# Side chain by side chain: a minibinder for a pentapeptide repeat protein

The target is a pentapeptide repeat family protein from Rhodobacterales, possibly a single domain of it: MQGADLSMAKIKGADLRFAKMQGADLSMAKMQGANLFRAELSEVSELTDAALRGASVSSVDDITISQLLPFRYDIFADSTVQLPEGVSRPEHWHPCNADDPERLDYDGFETRWRDWQRSIGQDPENPE

The starting design is a 63-residue minibinder: SPGPTEEMEDVFKEEIALFAKRQGKDTEALVKKFFEEVYPALNAIGDFDLAMRALKDFLKQFQ

This is the structural model for those sequences.
């Protein structure tokens, strides 16, 4: 999917694990509830007006984090996602604590993510 | 589906490391054992979710 034109794509609940989306145009894409585990974006990926309510992000590189930064209150993330200095970490994310032995394993992440989706009124099977 | 990529293998190594730390086990020994005894059959199938399930079942033996 590198360099793909996915503008206004209707990909709610999509499995985007390991997706290579460097340079992709995702402007206005409907990505509510998408799974972005180990997905890759680049500085030239476009996300203007994308809908990411209830999406999840884990184990992604710093460039991908920087591209998703404007959406941080819309998404769920774990301790693998570190934000730049001076950027507030959303309270609903799993804590990022160097002394915390409670890093989520793979199944633990999905459980917390789906619980959070429900807590914001989103149906994980039909995310809006 | 193609077999798991190097990225998927890194995920399995990370899962094993978390388990080993919590159970007081030797991470390198468990990684070696999983990738020699369990993973080759799963790699041929190329199903990440199936491989993850098999990893969880493998790790239960060491709790």
């Amino acid at each position: 999917m590198q360099g793909a034109d996915l503008s206004m794509a209707k990909i709610k609940g999509a499995d985007l694990r390991f997706a290579k989306m460097q340079g992709a145009d995702l402007s206005m894409a409907k990505m509510q509830g998408a799974n972005l585990f180990r997905a890759e974006l680049s500085e030239v990926s476009e996300l203007t007006d994308a809908a990411l309510r209830g999406a999840s992000v884990s184990s992604v590189d710093d460039i991908t984090i920087s591209q998703l930064l404007p959406f941080r209150y819309d998404i769920f993330a774990d301790s693998t996602v570190q934000l730049p200095e001076g950027v507030s970490r959303p309270e609903h994310w799993h804590p990022c604590n160097a002394d915390d032995p409670e890093r989520l394993d793979y199944d633990g992440f999905e459980t917390r993510w789906r619980d959070w989706q429900r807590s914001i009124g989103q149906d994980p099977e039909n995310p809006e | 589906s193609p077999g798991p990529t190097e990225e998927m293998e890194d995920v399995f190594k990370e899962e094993i490391a978390l388990f080993a730390k919590r159970q007081g086990k030797d991470t390198e020994a468990l990684v070696k054992k999983f990738f020699e005894e369990v993973y080759p059959a799963l790699n041929a199938i190329g199903d990440f979710d199936l491989a993850m399930r098999a990893l969880k079942d493998f790790l239960k033996q060491f709790q």

The site lies mostly in the target's loops, which supply R17, F18, K20, F37, R38, E40 and the acid-rich stretch from D99 to D105. A target helix adds Y106 and D107. The binder meets this mix of charges and aromatic rings with helices 1 and 3.

Every structure here is predicted, and every effect on binding is a judgment from how a model rates the interface, with nothing measured. Each mutant is built on the running best and compared with it, beginning with the starting design.

## 1. What do D10A and F48L do together?

With D10A and F48L, predicted binding is sharply reduced. The binder's D10, on helix 1, only grazes the target's R38, while F48, on helix 3, rests against R17, F18 and Y106. The mutant cannot be placed with confidence. Losing a broad ring among aromatic neighbors is a plausible cause, but the two changes cannot be separated.

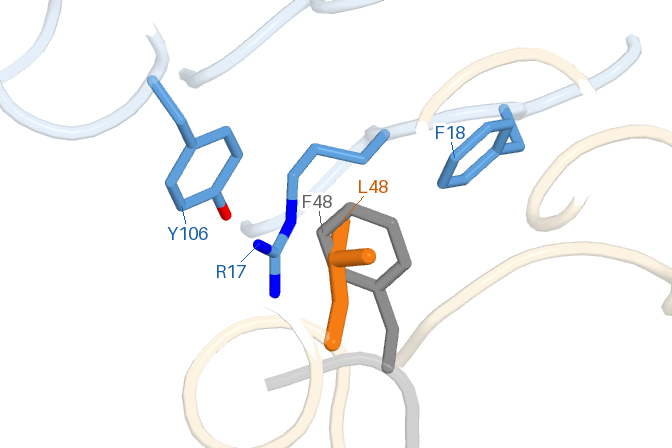
F48L beside the target's R17, F18 and Y106, with the old side chain in gray, the new one in orange and target residues in blue. The close-ups each come from a single predicted structure, whose polar contacts are dashed; the text counts only contacts that most of the models share.

## 2. How does the pair M8Y and R22L fare?

The calculation strongly disfavors M8Y with R22L. On the binder's helix 1, M8 lies against the target's F18, and R22 hydrogen-bonds to the backbone of the target's R103. Leucine's side chain cannot make that bond, and tyrosine is stiffer and bulkier than methionine. Either could explain why no reliable pose emerges.

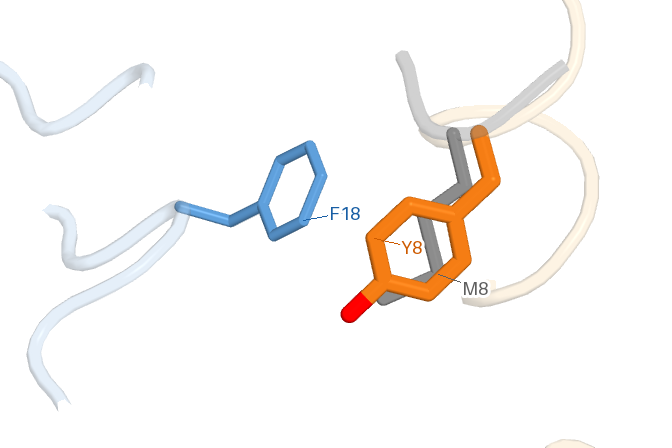
M8Y near the target's F18, with the mutant laid onto the earlier pose.

## 3. What happens when E7R reverses a charge?

E7R greatly reduces predicted binding. The binder's E7, on helix 1, touches the target's F18 and forms a salt bridge with K20, though it also sits near the like-charged E40. Arginine might suit E40, but it would repel K20. The model finds no dependable placement, which suggests that the positive neighbor matters more.

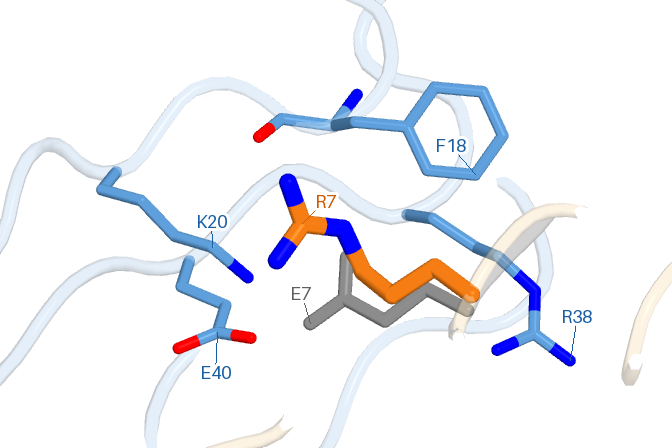
E7R overlaid on the earlier pose, among the target's F18, K20, R38 and E40.

## 4. What does E14V do on helix 1?

Predicted binding is much reduced by E14V. The binder's E14 forms salt bridges with the target's R38 and R103, linking separate loops. Valine has no charge to offer either arginine, a likely reason the docking becomes uncertain.

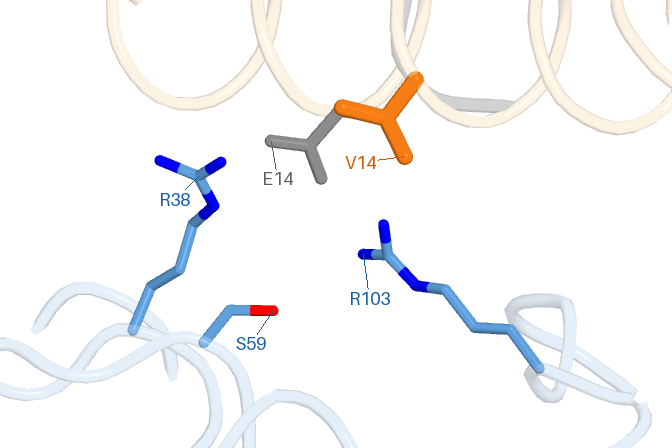
E14V and the target's R38, S59 and R103, superimposed on the earlier pose.

## 5. Where do E15D and R22Y lead?

E15D with R22Y is heavily disfavored by the calculation. The binder's E15, on helix 1, nestles against the target's D105 and Y106 and hydrogen-bonds to the Y106 backbone, despite sharing D105's charge. Aspartate shortens its reach, while tyrosine removes the arginine that bonds to the target's R103 backbone. With no trustworthy pose, the blame cannot be divided.

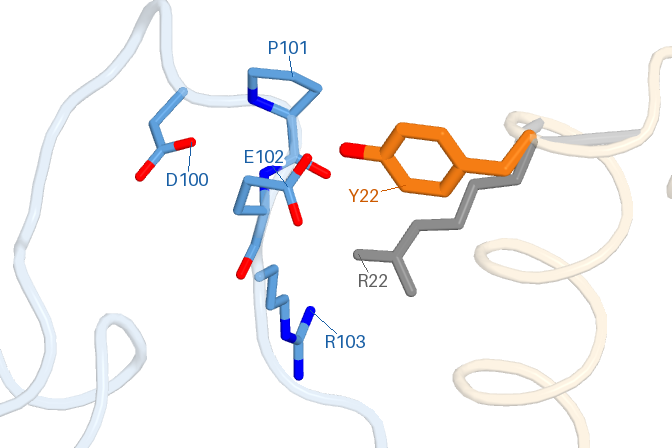
R22Y set onto the earlier pose, beside the target's D100, P101, E102 and R103.

## 6. How does D49Y affect helix 3?

D49Y leaves predicted binding greatly reduced. The binder's D49 forms a salt bridge with the target's R17. A tyrosine ring can stack on arginine, but here the model cannot settle on a complex. The lost charge, the added bulk or both may be responsible.

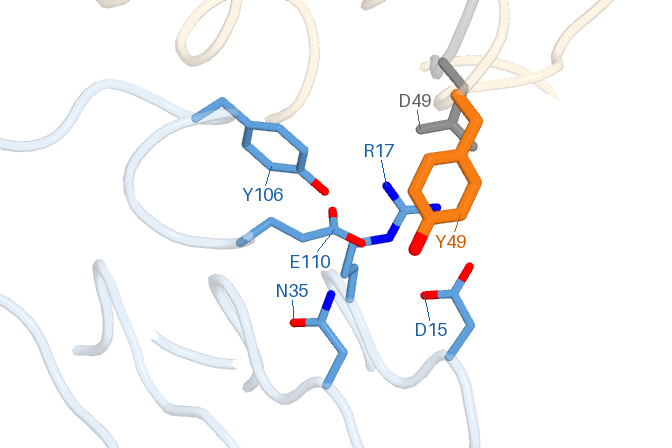
D49Y with the target's D15, R17, N35, Y106 and E110.

## 7. What comes of combining E15D and L18F?

For E15D with L18F, predicted binding is steeply reduced. The binder's D15 keeps the bond to the target's Y106 backbone and gains a salt bridge with R103, but no longer packs against Y106. Further along helix 1, the new phenylalanine touches the target's R103 and D105, where leucine touched only D105.

Meanwhile, the binder's R22 loses its bond to the R103 backbone. These losses may outweigh the gains, though neither change is isolated.

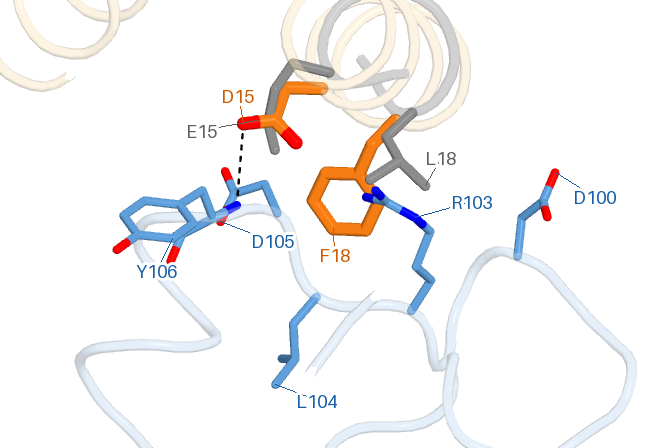
E15D and L18F against the target's D100, R103, L104, D105 and Y106.

## 8. What difference does L18I make?

L18I improves predicted binding and becomes the running best. Isoleucine branches closer to the backbone than leucine does, and it contacts the target's R103 as well as D105. The binder's R22 also gains a salt bridge with the target's D105, while E14 loses its bridge to R38. Since size and hydrophobicity barely change, a better fit to the loop is the likely explanation.

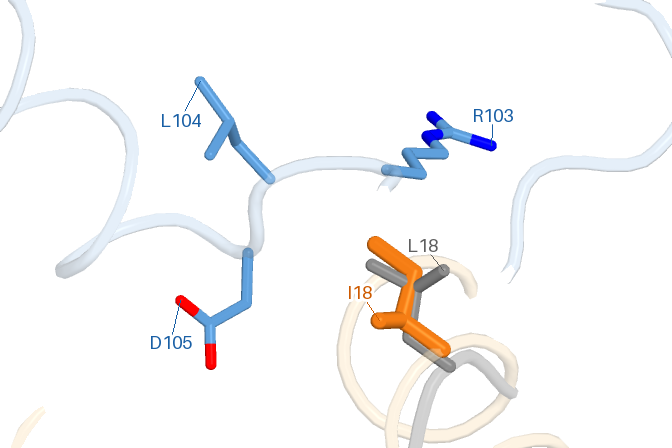
L18I next to the target's R103, L104 and D105.

## 9. How do R22L and D49N play out?

R22L with D49N is strongly disfavored by the calculation, and the binder's position becomes uncertain. In the running best, R22 engages the target's R103 backbone and D105, while D49 pairs with the target's R17. Asparagine retains aspartate's shape without its charge, and leucine offers no polar group. Both helices give up a salt bridge, and either loss could matter.

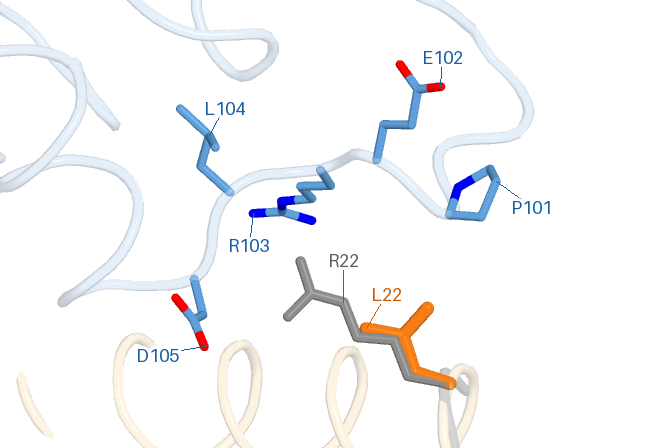
R22L placed on the earlier pose, along the target's P101 to D105.

## 10. What about E14Q with R22D?

Predicted binding is drastically reduced by E14Q and R22D, with no convincing pose. The binder's E14 now lies against the target's R103 and pairs with its charge, an attraction that glutamine lacks. Aspartate at binder position 22 cannot donate arginine's hydrogen bond and would bring a negative charge toward the target's D105. Both changes plausibly clash with this loop's charge pattern.

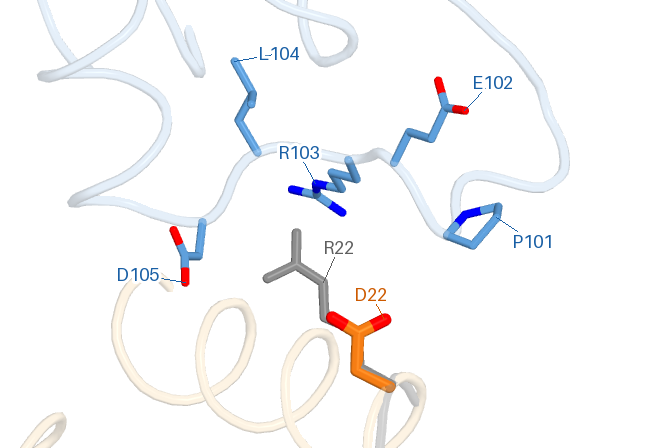
R22D and the target's P101 to D105, overlaid on the earlier pose.

## 11. What is the effect of R53K?

With R53K, predicted binding is essentially unchanged. Neither arginine nor lysine at this spot on the binder's helix 3 makes lasting contact with the target, and the positive charge is preserved. The binder's E14 regains its salt bridge with the target's R38, to no clear benefit. The running best stays as it is.

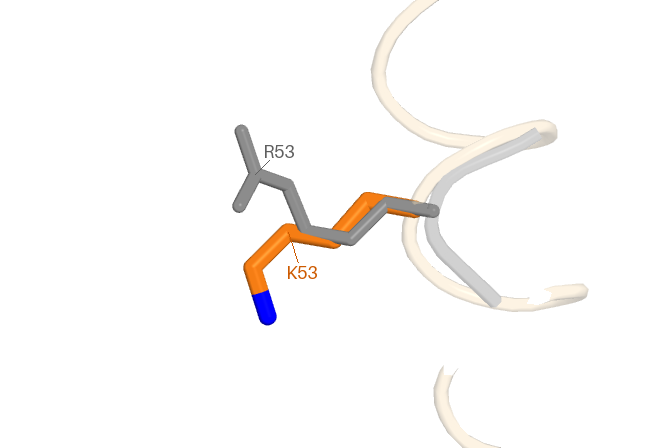
R53K, with no target residue near enough to draw.

## 12. And P4F together with R53K?

The calculation favors P4F with R53K, and both join the running best. Binder position 4 is in a loop, and neither changed position touches the target consistently, before or after. Elsewhere, the binder's E7 gains packing and a salt bridge with the target's R38.

Because R53K alone is neutral, P4F appears to make the difference, perhaps with help from the lysine. Replacing proline may alter how the start of helix 1 sits, but that is an inference.

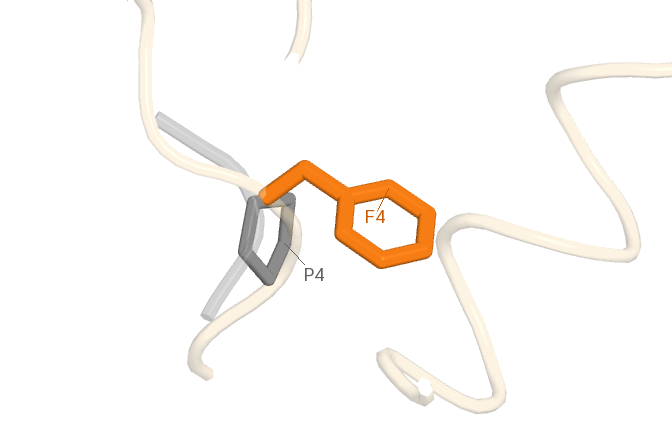
P4F, with no target residue within drawing range.

## 13. What follows from D10E and L50A?

Predicted binding is improved by D10E and L50A, so both are carried forward. The binder's E10 is longer than the aspartate it replaces, yet still only brushes the target's R38. Position 50, on helix 3, has no persistent target contact as leucine or alanine. The contacts do not explain the gain, and neither change can be credited alone.

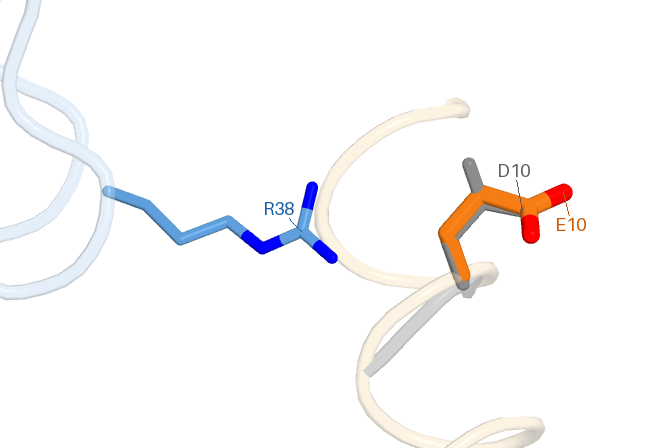
D10E near the target's R38.

## 14. How does E14Q fare alongside R22I?

E14Q with R22I reduces predicted binding severely, and the model cannot dock the mutant reliably. In the running best, E14 pairs with the side chain of the target's R103, while R22 bonds to its backbone. Neutral glutamine and nonpolar isoleucine would undo this double grip, although their separate costs are unknown.

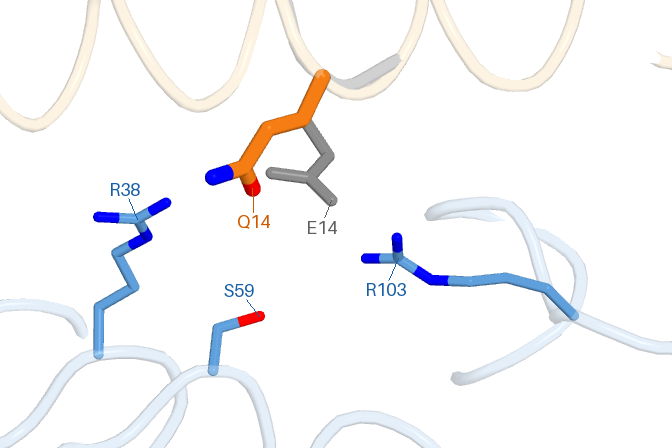
E14Q laid onto the earlier pose, with the target's R38, S59 and R103.

## 15. What does K56Y do?

K56Y is sharply disfavored by the calculation. The binder's K56, on helix 3, pairs with the target's D105 in the starting design and with D107 in the running best. Tyrosine is neutral and much less flexible. No dependable pose remains, suggesting that this acidic patch prefers a long, positive partner.

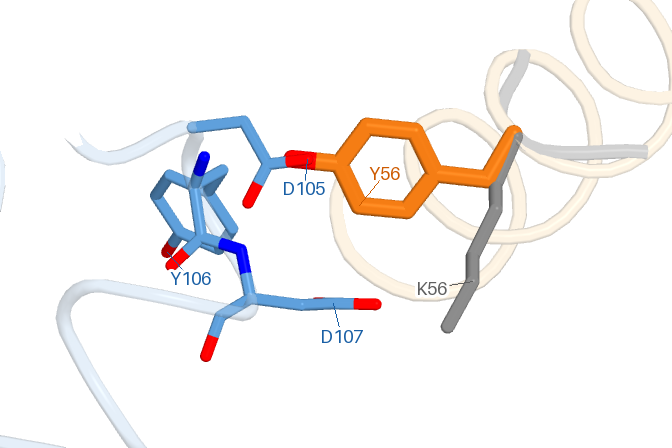
K56Y superimposed on the earlier pose, by the target's D105, Y106 and D107.

## 16. What happens with E14V and I18T?

Together, E14V and I18T leave predicted binding far reduced and the pose in doubt. Valine removes the binder's salt bridge to the target's R103. Threonine keeps isoleucine's branching but offers a smaller, more polar surface to the target's R103 and D105. E14V is already damaging alone in mutant 4, so this says little about threonine.

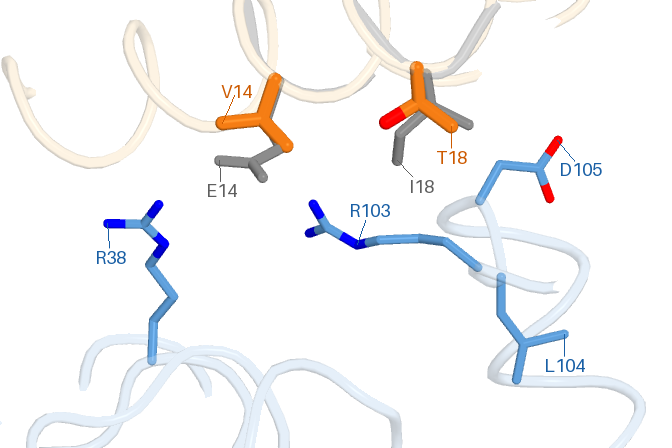
I18T and E14V on the earlier pose, with the target's R38, R103, L104 and D105.

## 17. What does a charge bring in I18K?

I18K greatly reduces predicted binding. The binder's lysine still touches the target's R103 and adds a hydrogen bond to the L104 backbone. However, it gives up isoleucine's packing against D105 and forms no salt bridge with that acid. A compact nonpolar side chain seems to fit better than a flexible, positive one beside R103.

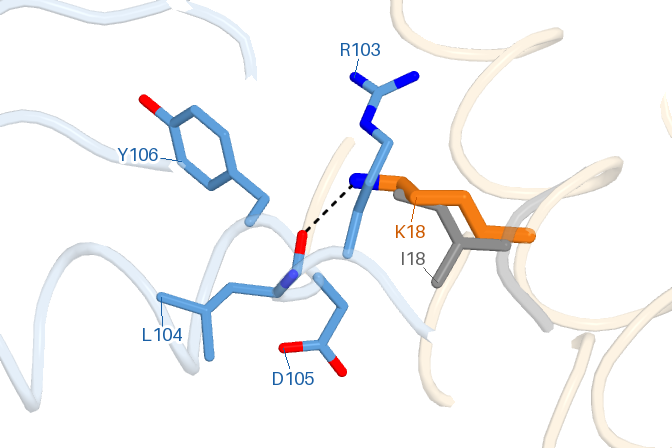
I18K beside the target's R103, L104, D105 and Y106.

## 18. What does shortening two acids, E7D and E14D, do?

Predicted binding is about the same with E7D and E14D, and the running best is retained. The binder's D7 stops packing against the target's R38, but keeps its salt bridges with K20 and R38, its contact with F18 and its proximity to E40. The binder's D14 still pairs with the target's R103. Set beside E7R and E14V, this suggests that charge matters more than length at both positions.

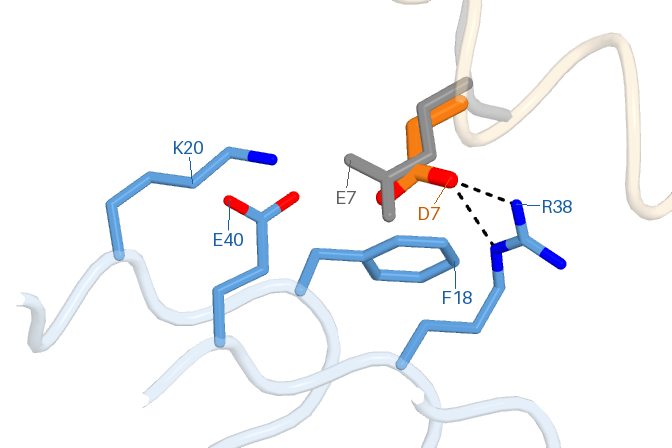
E7D among the target's F18, K20, R38 and E40.

## What does this target want from a binder?

The best design overall is mutant 13, which carries P4F, D10E, L18I, L50A and R53K. Its predicted binding is greatly improved over the start, and its interface is modelled with confidence.

Its sequence is: SPGFTEEMEEVFKEEIAIFAKRQGKDTEALVKKFFEEVYPALNAIGDFDAAMKALKDFLKQFQ

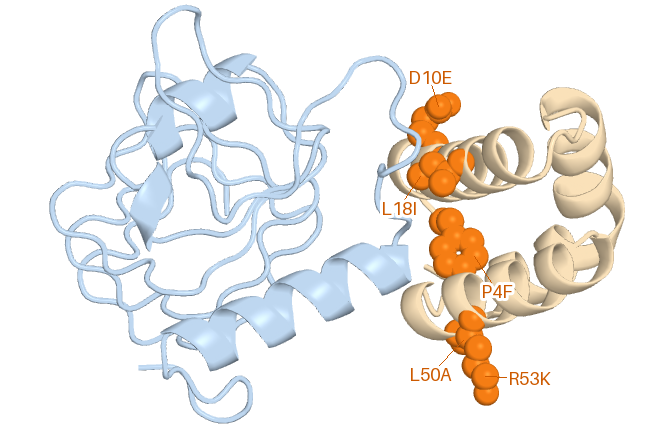
The whole final complex, with the target in pale blue, the binder in pale orange and side chains that differ from the start as orange spheres.

The predictions favor matched charges around a nonpolar patch. On helix 1, they favor acids at binder position 7, facing the target's K20 and R38, and at position 14, facing R103. Either glutamate or aspartate serves. On helix 3, they favor keeping D49 opposite the target's R17 and K56 opposite D107.

The binder's M8, V11, F48 and M52 cover the target's F18, F37 and Y106, while E15 and R22 hydrogen-bond to the backbone of Y106 and R103. These are sensible to retain, though V11 and M52 are never varied and the rest change only in pairs. At binder position 18, the predictions favor isoleucine against the target's R103 and D105.

The clearest things to avoid are arginine at binder position 7, valine at 14, lysine at 18 and tyrosine at 49 or 56. Every mutant that replaces R22 is also disfavored. Further room for predicted gains may lie at the margins, among positions such as 4, 10 and 50 that have little or no contact with the target.